Student: Which surface does this antibody Fv cover on its target, a PqqD family protein from Chloroflexota?

Target: MLTLDTYIVPSPAAIGQLLEREAVVMLPQQGTVKVLNEVGARIWTLADGTRTAGAIAAIICTEYDTDLPQAETDVLLFGNELARHGIIAIHGPNATSC

Starting binder, heavy chain (HC, or VH) and light chain (LC, or VL): VH: QVQLQESGPGLVKPSETLSLTCTVSGGSISGGLSVWGWIRQPPGKGLEWIGSILNLRLTLYNPSLKSRVTISVDTSKNQFSLKMNSMTAADTAVYYCARGSLGRRGEEYRINDFYFDYWGQGTLVTVSS VL: QSALTQPPSVSGAPGQRVAISCTGSSANIGAGYYVHWYQQLPRTAPKLLIYGNSNRPSGVPDRFSGSQSGTSASLVITGLQPEDEADYFCQSFDKSVSSEVFGTGTKVTVL

The predicted pose of the binder on its target:
Amino acid sequence: MLTLDTYIVPSPAAIGQLLEREAVVMLPQQGTVKVLNEVGARIWTLADGTRTAGAIAAIICTEYDTDLPQAETDVLLFGNELARHGIIAIHGPNATSC
Amino acid sequence: QVQLQESGPGLVKPSETLSLTCTVSGGSISGGLSVWGWIRQPPGKGLEWIGSILNLRLTLYNPSLKSRVTISVDTSKNQFSLKMNSMTAADTAVYYCARGSLGRRGEEYRINDFYFDYWGQGTLVTVSS
Amino acid sequence: QSALTQPPSVSGAPGQRVAISCTGSSANIGAGYYVHWYQQLPRTAPKLLIYGNSNRPSGVPDRFSGSQSGTSASLVITGLQPEDEADYFCQSFDKSVSSEVFGTGTKVTVL
Repeated sequence: MLTLDTYIVPSPAAIGQLLEREAVVMLPQQGTVKVLNEVGARIWTLADGTRTAGAIAAIICTEYDTDLPQAETDVLLFGNELARHGIIAIHGPNATSC
Repeated sequence: QVQLQESGPGLVKPSETLSLTCTVSGGSISGGLSVWGWIRQPPGKGLEWIGSILNLRLTLYNPSLKSRVTISVDTSKNQFSLKMNSMTAADTAVYYCARGSLGRRGEEYRINDFYFDYWGQGTLVTVSS
Repeated sequence: QSALTQPPSVSGAPGQRVAISCTGSSANIGAGYYVHWYQQLPRTAPKLLIYGNSNRPSGVPDRFSGSQSGTSASLVITGLQPEDEADYFCQSFDKSVSSEVFGTGTKVTVL
């Protein structure tokens, strides 16, 4: 479902916080807490509804030792994981709100 | 090495508000995956959980007390606090503050599986006219 | 009524084994919530003894062990020592009342 033109926003059901280089995301309705590693926490932080997955991958590519195709693959895989766990929501390329 | 110390009045009149503060030393209240809680024990009786704040963001309360309890944090003073309105004689107890951790199940933590690994010494609060 | 029931007292001679039950229900232990155990020496604060059903924090002797089966949990003390004379409490979450609950407490007496 997630493509490079897809916008990624935080889910309103998730309570997230950066803790050093990791993110702690609490999901009260599910009764669970997810801990995202450094790269995952960075992707999650960038997923504020103003960026497509492709834009996030470009930033990851400049910030980490990877190339653009690998960053794009990692962002798509990780974004789909976050969406499956209810941590983010996915909006299409022509979303009407920001 | 984390140490907790409760402070506040030992005597409260009926219908008044209890205010207690827990001062944390030997560690930061903001560190890690943290749980900060309040537990009470009436003299000669068992333990009752009052509430906890998880990762400084999610506050959970015992539903039987929720309508009159507030837990808050002051990170600049490395403290967290308890307010309990409308005190009665039944609220006479030793009040403990405690630090805890979330229970872990593989790579997943559960919000409700927390436990308390460091406790303050406790402070007796008597509700009397 | 507490959702977690413990025997009011158990006793043993030094060196013997005692077991303390924590009887719950399908709303707490039987729903898969962890059981934690605390020791409370006379006139002191509780101290964590066991967490996550069976894990010992650093500094707790290996003669203390915890287990869980079905809707119940058990704390076992082997090689009972005079300093083990204390009150012992279990803790779990109960989803029917949406609260952390502590067990009714067990006084261990060393004969």

Tutor: Its HC loops lie across the target's strands, covering Ile15, Gln17, Val24, Met26 and Gly31 through Val35, plus the loop residue Pro28. Numbering runs sequentially along each chain, with no antibody scheme. None of these binders has been made or tested; structures and binding effects alike are predictions. Each variant is compared with the parent sequence, the best design so far.

Student: Is the HC L33P variant a poorer binder than the parent sequence?

Tutor: No, it is predicted to be about equivalent. HC Leu33, in CDR-H1, rests against target Val24, while proline meets target Leu19 instead. One nonpolar contact seems to substitute for another. The parent sequence stays.

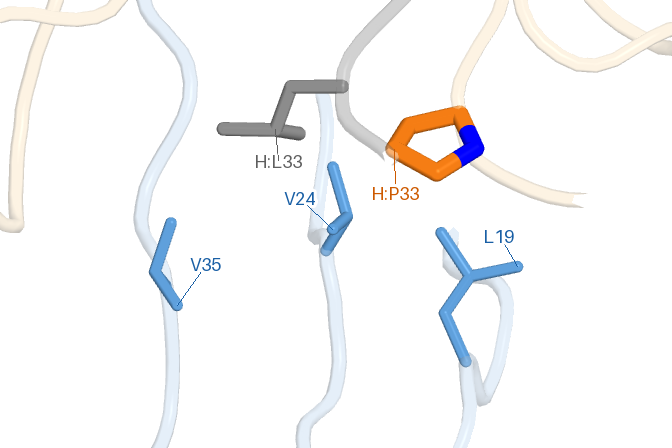
HC L33P near target Leu19, Val24 and Val35, with the old side chain gray, the new one orange and target residues blue. Dashes in these pictures mark polar contacts in a single prediction; the description keeps to bonds found in a majority of the models.

Student: Should I expect HC L33Y + Y109P to boost binding?

Tutor: No, expect a decline, with no reliable pose. HC Tyr109, in CDR-H3, makes a backbone hydrogen bond to target Val33 and lies against Val33 and Val35. Proline lacks an amide hydrogen and could disrupt that pairing, though the bulkier tyrosine at HC 33 may also contribute.

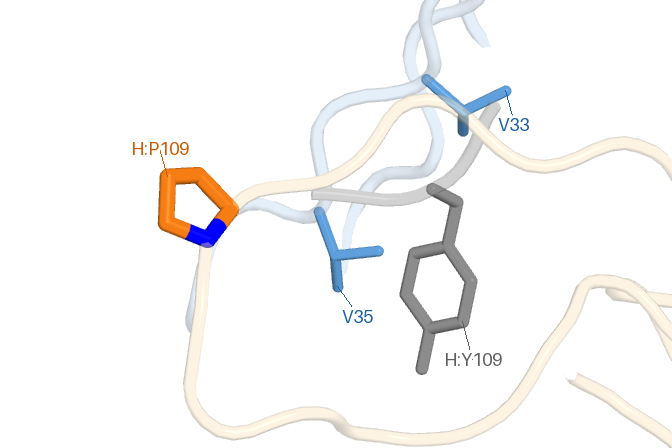
HC Y109P laid onto the parent's pose, beside target Val33 and Val35.

Student: Classify the effect of HC Y109L + R110H on binding as increased, decreased or unchanged.

Tutor: Essentially unchanged in the prediction, so neither is kept. HC Leu109 retains the backbone bond and packing with target Val33 but loses Val35. HC His110, like the arginine, only grazes target Gly31 and Thr32. The aromatic ring at HC 109 appears dispensable here.

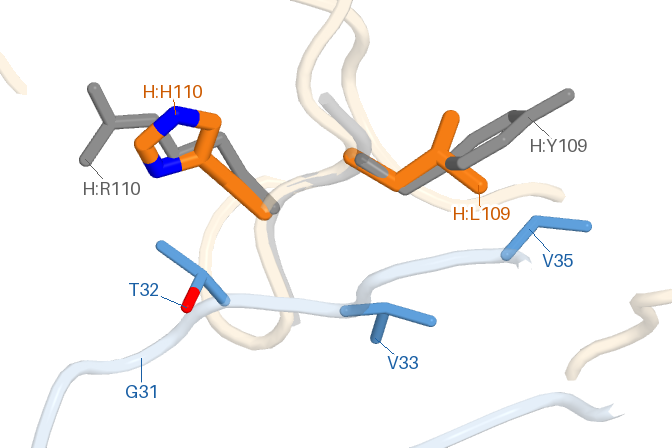
HC Y109L + R110H with target Gly31, Thr32, Val33 and Val35.

Student: I wonder whether HC R57Y + I111D makes this a weaker binder.

Tutor: Yes, weaker in the model, which cannot place it confidently. HC Arg57, in CDR-H2, leans on target Ile15. HC Ile111 bonds backbone to backbone with target Gly31 and covers Gly31, Thr32 and Val33. Burying aspartate's charge there could be costly, but the two changes cannot be separated.

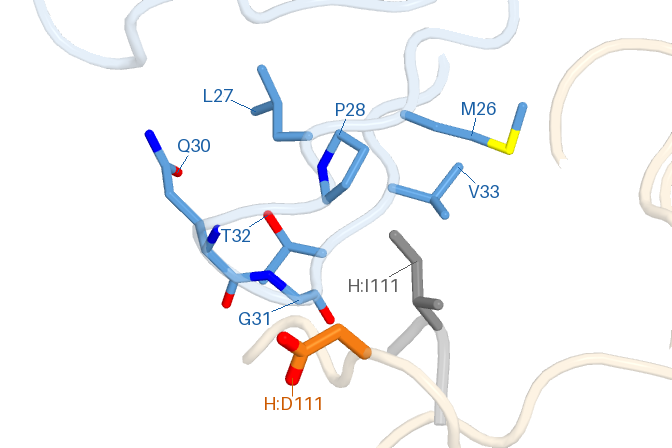
HC I111D laid onto the parent's pose, near target Met26, Pro28 and Gly31 through Val33.

Student: How would HC L58I + R110Y change engagement with the target?

Tutor: It weakens predicted engagement and leaves the pose uncertain. HC Leu58 sits against target Pro28, whereas HC Arg110 hardly reaches the target. Isoleucine's branch near the backbone might fit poorly, or tyrosine might crowd CDR-H3.

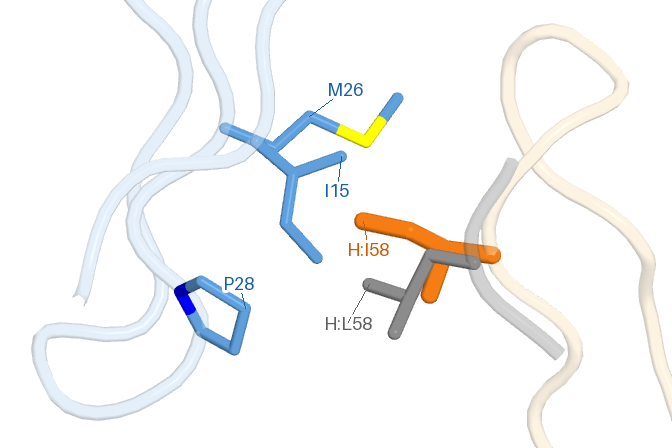
HC L58I with target Ile15, Met26 and Pro28.

Student: After HC R110M, does binding go down?

Tutor: No, computed binding stays about level. Methionine settles against target Thr32, which arginine only brushes, without a clear benefit. HC 110 apparently needs no positive charge. The parent sequence is still the starting design.

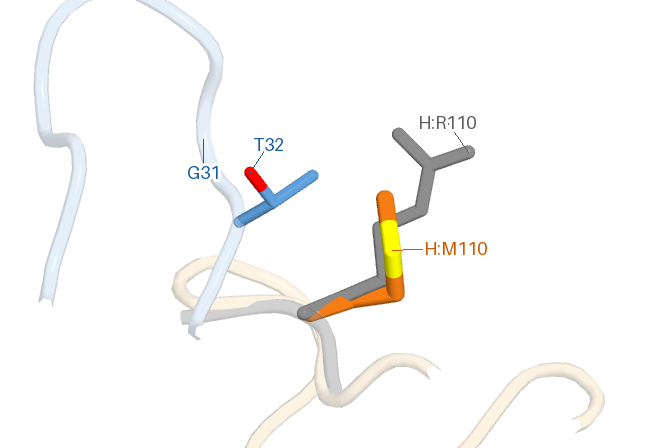
HC R110M beside target Gly31 and Thr32.

Student: Is HC L56N + F114Q a poorer binder than the parent sequence?

Tutor: No, it is predicted to be better, and it becomes the parent sequence. Neither position, in CDR-H2 and CDR-H3 respectively, touches the target steadily before or after. Elsewhere, HC Leu33 gains packing on target Val33 while HC Tyr109 loses it. The loops may settle differently, but the contacts do not explain the gain.

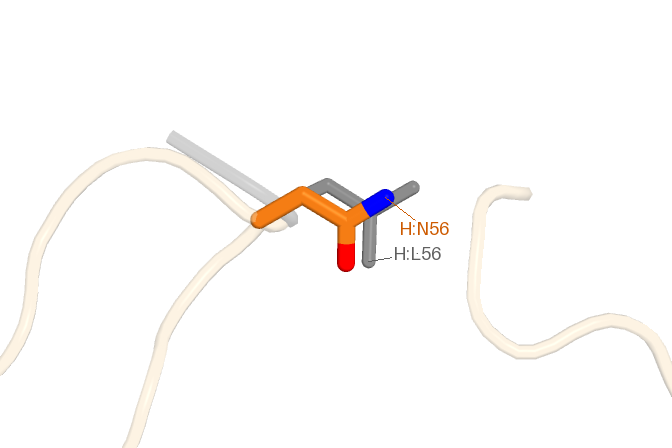
HC L56N, with no target residue close enough to be drawn.

Student: Should I expect HC N55D to boost binding?

Tutor: No, expect a decline, and no dependable pose. HC Asn55, in CDR-H2, hydrogen-bonds to target Gln17. Aspartate has nearly the same shape but trades a hydrogen-bond donor for a negative charge. As this is the only change, the neutral amide probably matters.

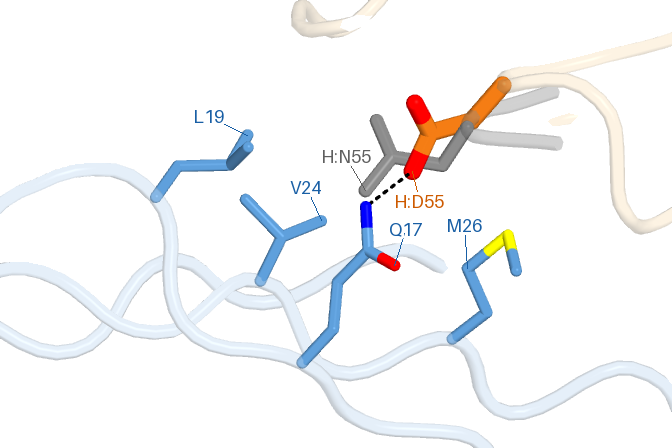
HC N55D among target Gln17, Leu19, Val24 and Met26.

Student: How would you classify the effect of HC V35L on binding?

Tutor: Increased, by prediction, and the change is kept. Neither valine nor leucine at this CDR-H1 position makes lasting target contact. HC Asn55 gains a hydrogen bond involving backbone with target Gln17, while HC Leu33 leaves target Val33 and HC Leu58 leaves target Met26. The larger side chain may reposition the loops from behind.

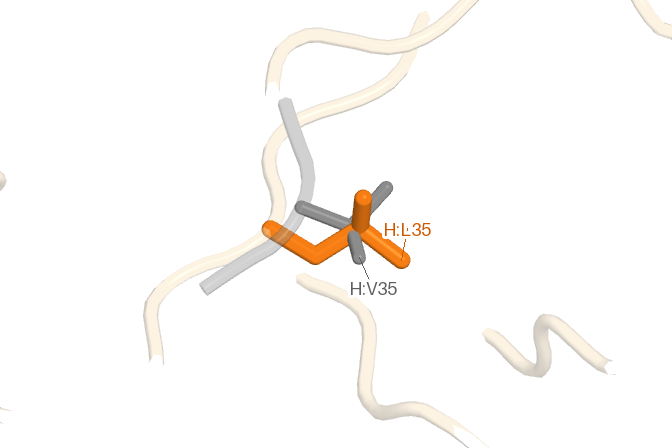
HC V35L, with no target residue near enough to show.

Student: Might HC E108L + R110H make this a weaker binder?

Tutor: Not weaker; modelled as stronger, in fact, and both carry forward. HC Glu108 lies against target Thr32 and Lys34, and leucine keeps those contacts while reaching His85 on a helix. HC Glu107 now forms a salt bridge with target Lys34, though it also nears the like-charged Glu81. HC Asn55 loses packing on target Met26, and HC Ile111 on Thr32. HC His110 still only skims the surface, so leucine is the likelier contributor, but no variant isolates it.

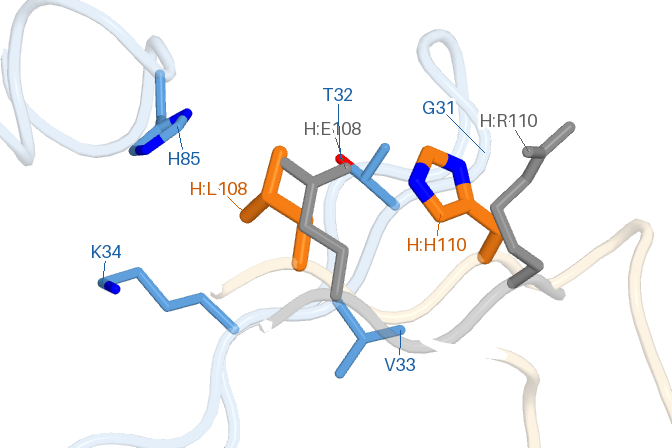
HC E108L + R110H with target Gly31 through Lys34 and His85.

Student: How would HC E107D + Y109G change engagement?

Tutor: It greatly weakens predicted engagement, and no convincing pose emerges. Aspartate is shorter than HC Glu107 and may struggle to reach target Lys34. Glycine removes the HC Tyr109 side chain from target Val33 and Val35 and could loosen the paired backbone. Either or both may be responsible.

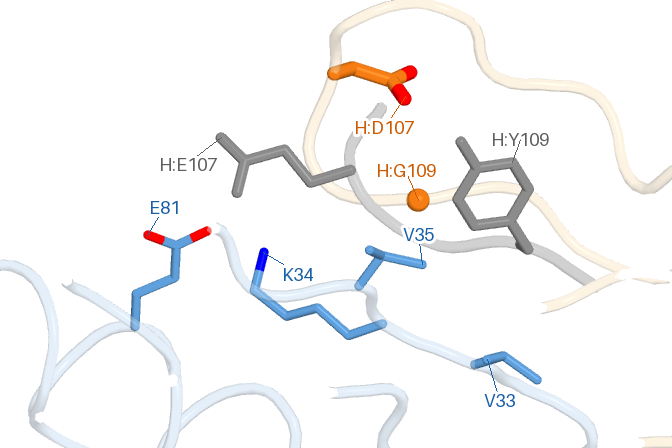
HC E107D + Y109G laid onto the parent's pose, near target Val33, Lys34, Val35 and Glu81.

Student: After HC N55L + E107Y, does binding go down?

Tutor: Yes, predicted binding falls sharply, with no trustworthy pose. Leucine cannot reproduce the side-chain hydrogen bonding of HC Asn55 with target Gln17, and tyrosine cannot replace the HC Glu107 salt bridge to target Lys34. Two polar anchors are plausibly lost together.

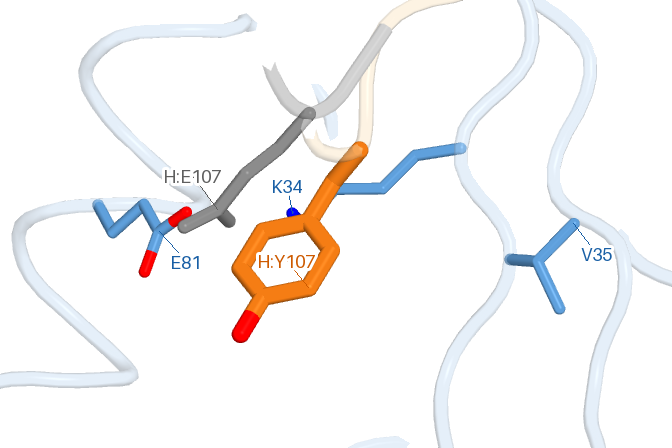
HC E107Y laid onto the parent's pose, near target Lys34, Val35 and Glu81.

Student: Is HC L33I + Y109K a poorer binder than the parent sequence?

Tutor: Yes, it is predicted to be poorer. HC Leu33 now rests on target Val35; isoleucine keeps that contact and adds Val24, and HC Asn55 regains target Met26. HC Lys109 preserves the backbone bond to target Val33 but packs against neither Val33 nor Val35. Since leucine is tolerated there, lost nonpolar cover is a reasonable explanation, although isoleucine's part is unresolved.

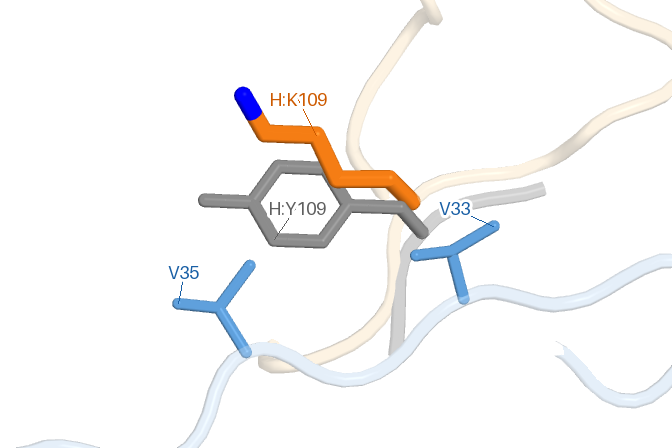
HC Y109K beside target Val33 and Val35.

Student: Should I expect HC N55Y to boost binding?

Tutor: No, expect a steep decline and no settled pose. HC Asn55 holds target Gln17 through both side-chain and backbone hydrogen bonding, and a large ring probably cannot preserve that geometry. Together with the aspartate and leucine variants, this suggests a need for a small, neutral, polar side chain.

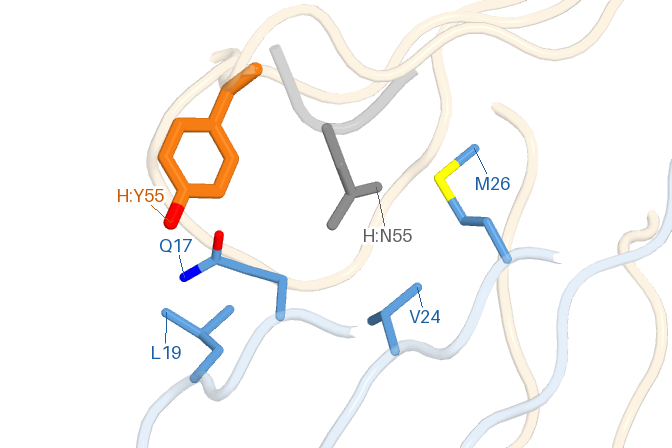
HC N55Y among target Gln17, Leu19, Val24 and Met26.

Student: Is binding increased, decreased or unchanged with HC G31D + L102A?

Tutor: Greatly decreased in the prediction, with the pose in doubt. HC Gly31, in CDR-H1, just brushes target Leu19, and HC Leu102, in CDR-H3, just brushes target Val33. Such light contacts do not account for the drop. Replacing glycine or shrinking leucine might disturb loop shape.

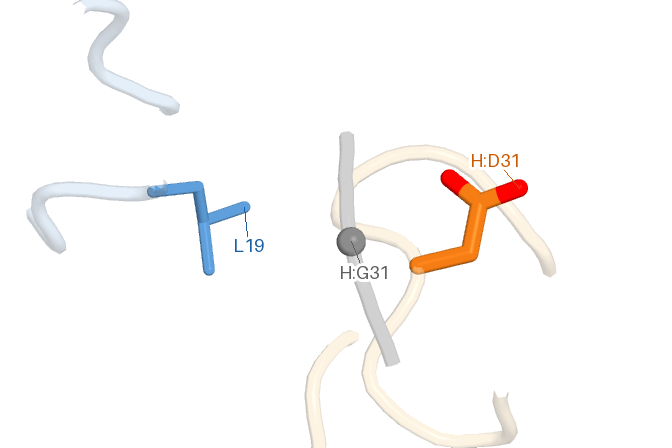
HC G31D near target Leu19.

Student: Which design is best overall?

Tutor: The one carrying HC V35L + L56N + E108L + R110H + F114Q, with the LC unchanged. It is predicted to bind far better than the start, although confidence in its interface is only moderate.

Final sequence: VH: QVQLQESGPGLVKPSETLSLTCTVSGGSISGGLSLWGWIRQPPGKGLEWIGSILNNRLTLYNPSLKSRVTISVDTSKNQFSLKMNSMTAADTAVYYCARGSLGRRGELYHINDQYFDYWGQGTLVTVSS VL: QSALTQPPSVSGAPGQRVAISCTGSSANIGAGYYVHWYQQLPRTAPKLLIYGNSNRPSGVPDRFSGSQSGTSASLVITGLQPEDEADYFCQSFDKSVSSEVFGTGTKVTVL

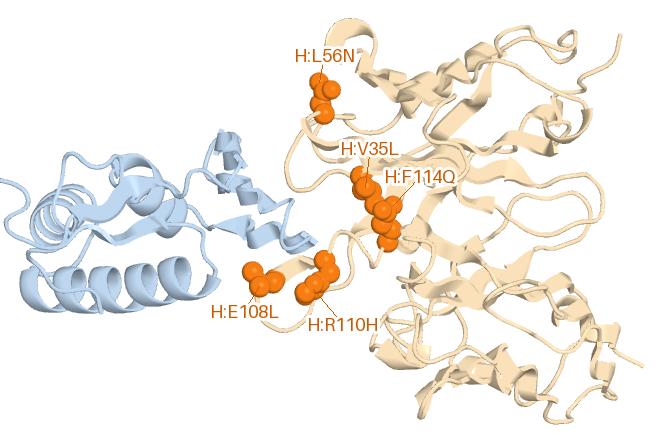
The final complex, with the target pale blue, the binder pale orange and side chains that differ from the start as orange spheres.

Student: What does this target want from a binder?

Tutor: The predictions favor a CDR-H3 that pairs with the target's backbone, HC 109 with Val33 and HC 111 with Gly31, and lays nonpolar side chains over that strand: tyrosine or leucine at 109 and isoleucine at 111. Beside them, the best design has HC Leu108 reaching target His85 and HC Glu107 pairing with target Lys34.

In CDR-H2, they favor HC Asn55 for target Gln17, with HC Leu54 and Arg57 against target Met26 and HC Leu58 against Pro28. HC 33 and 110 allow some variety, and positions without steady contact matter too, as HC Leu35 shows.

They most clearly disfavor a charged or bulky replacement for HC Asn55. On the weaker evidence of paired changes, they also argue against proline, glycine or lysine at HC 109, aspartate at HC 111, and replacing HC Glu107, Gly31 or Leu102.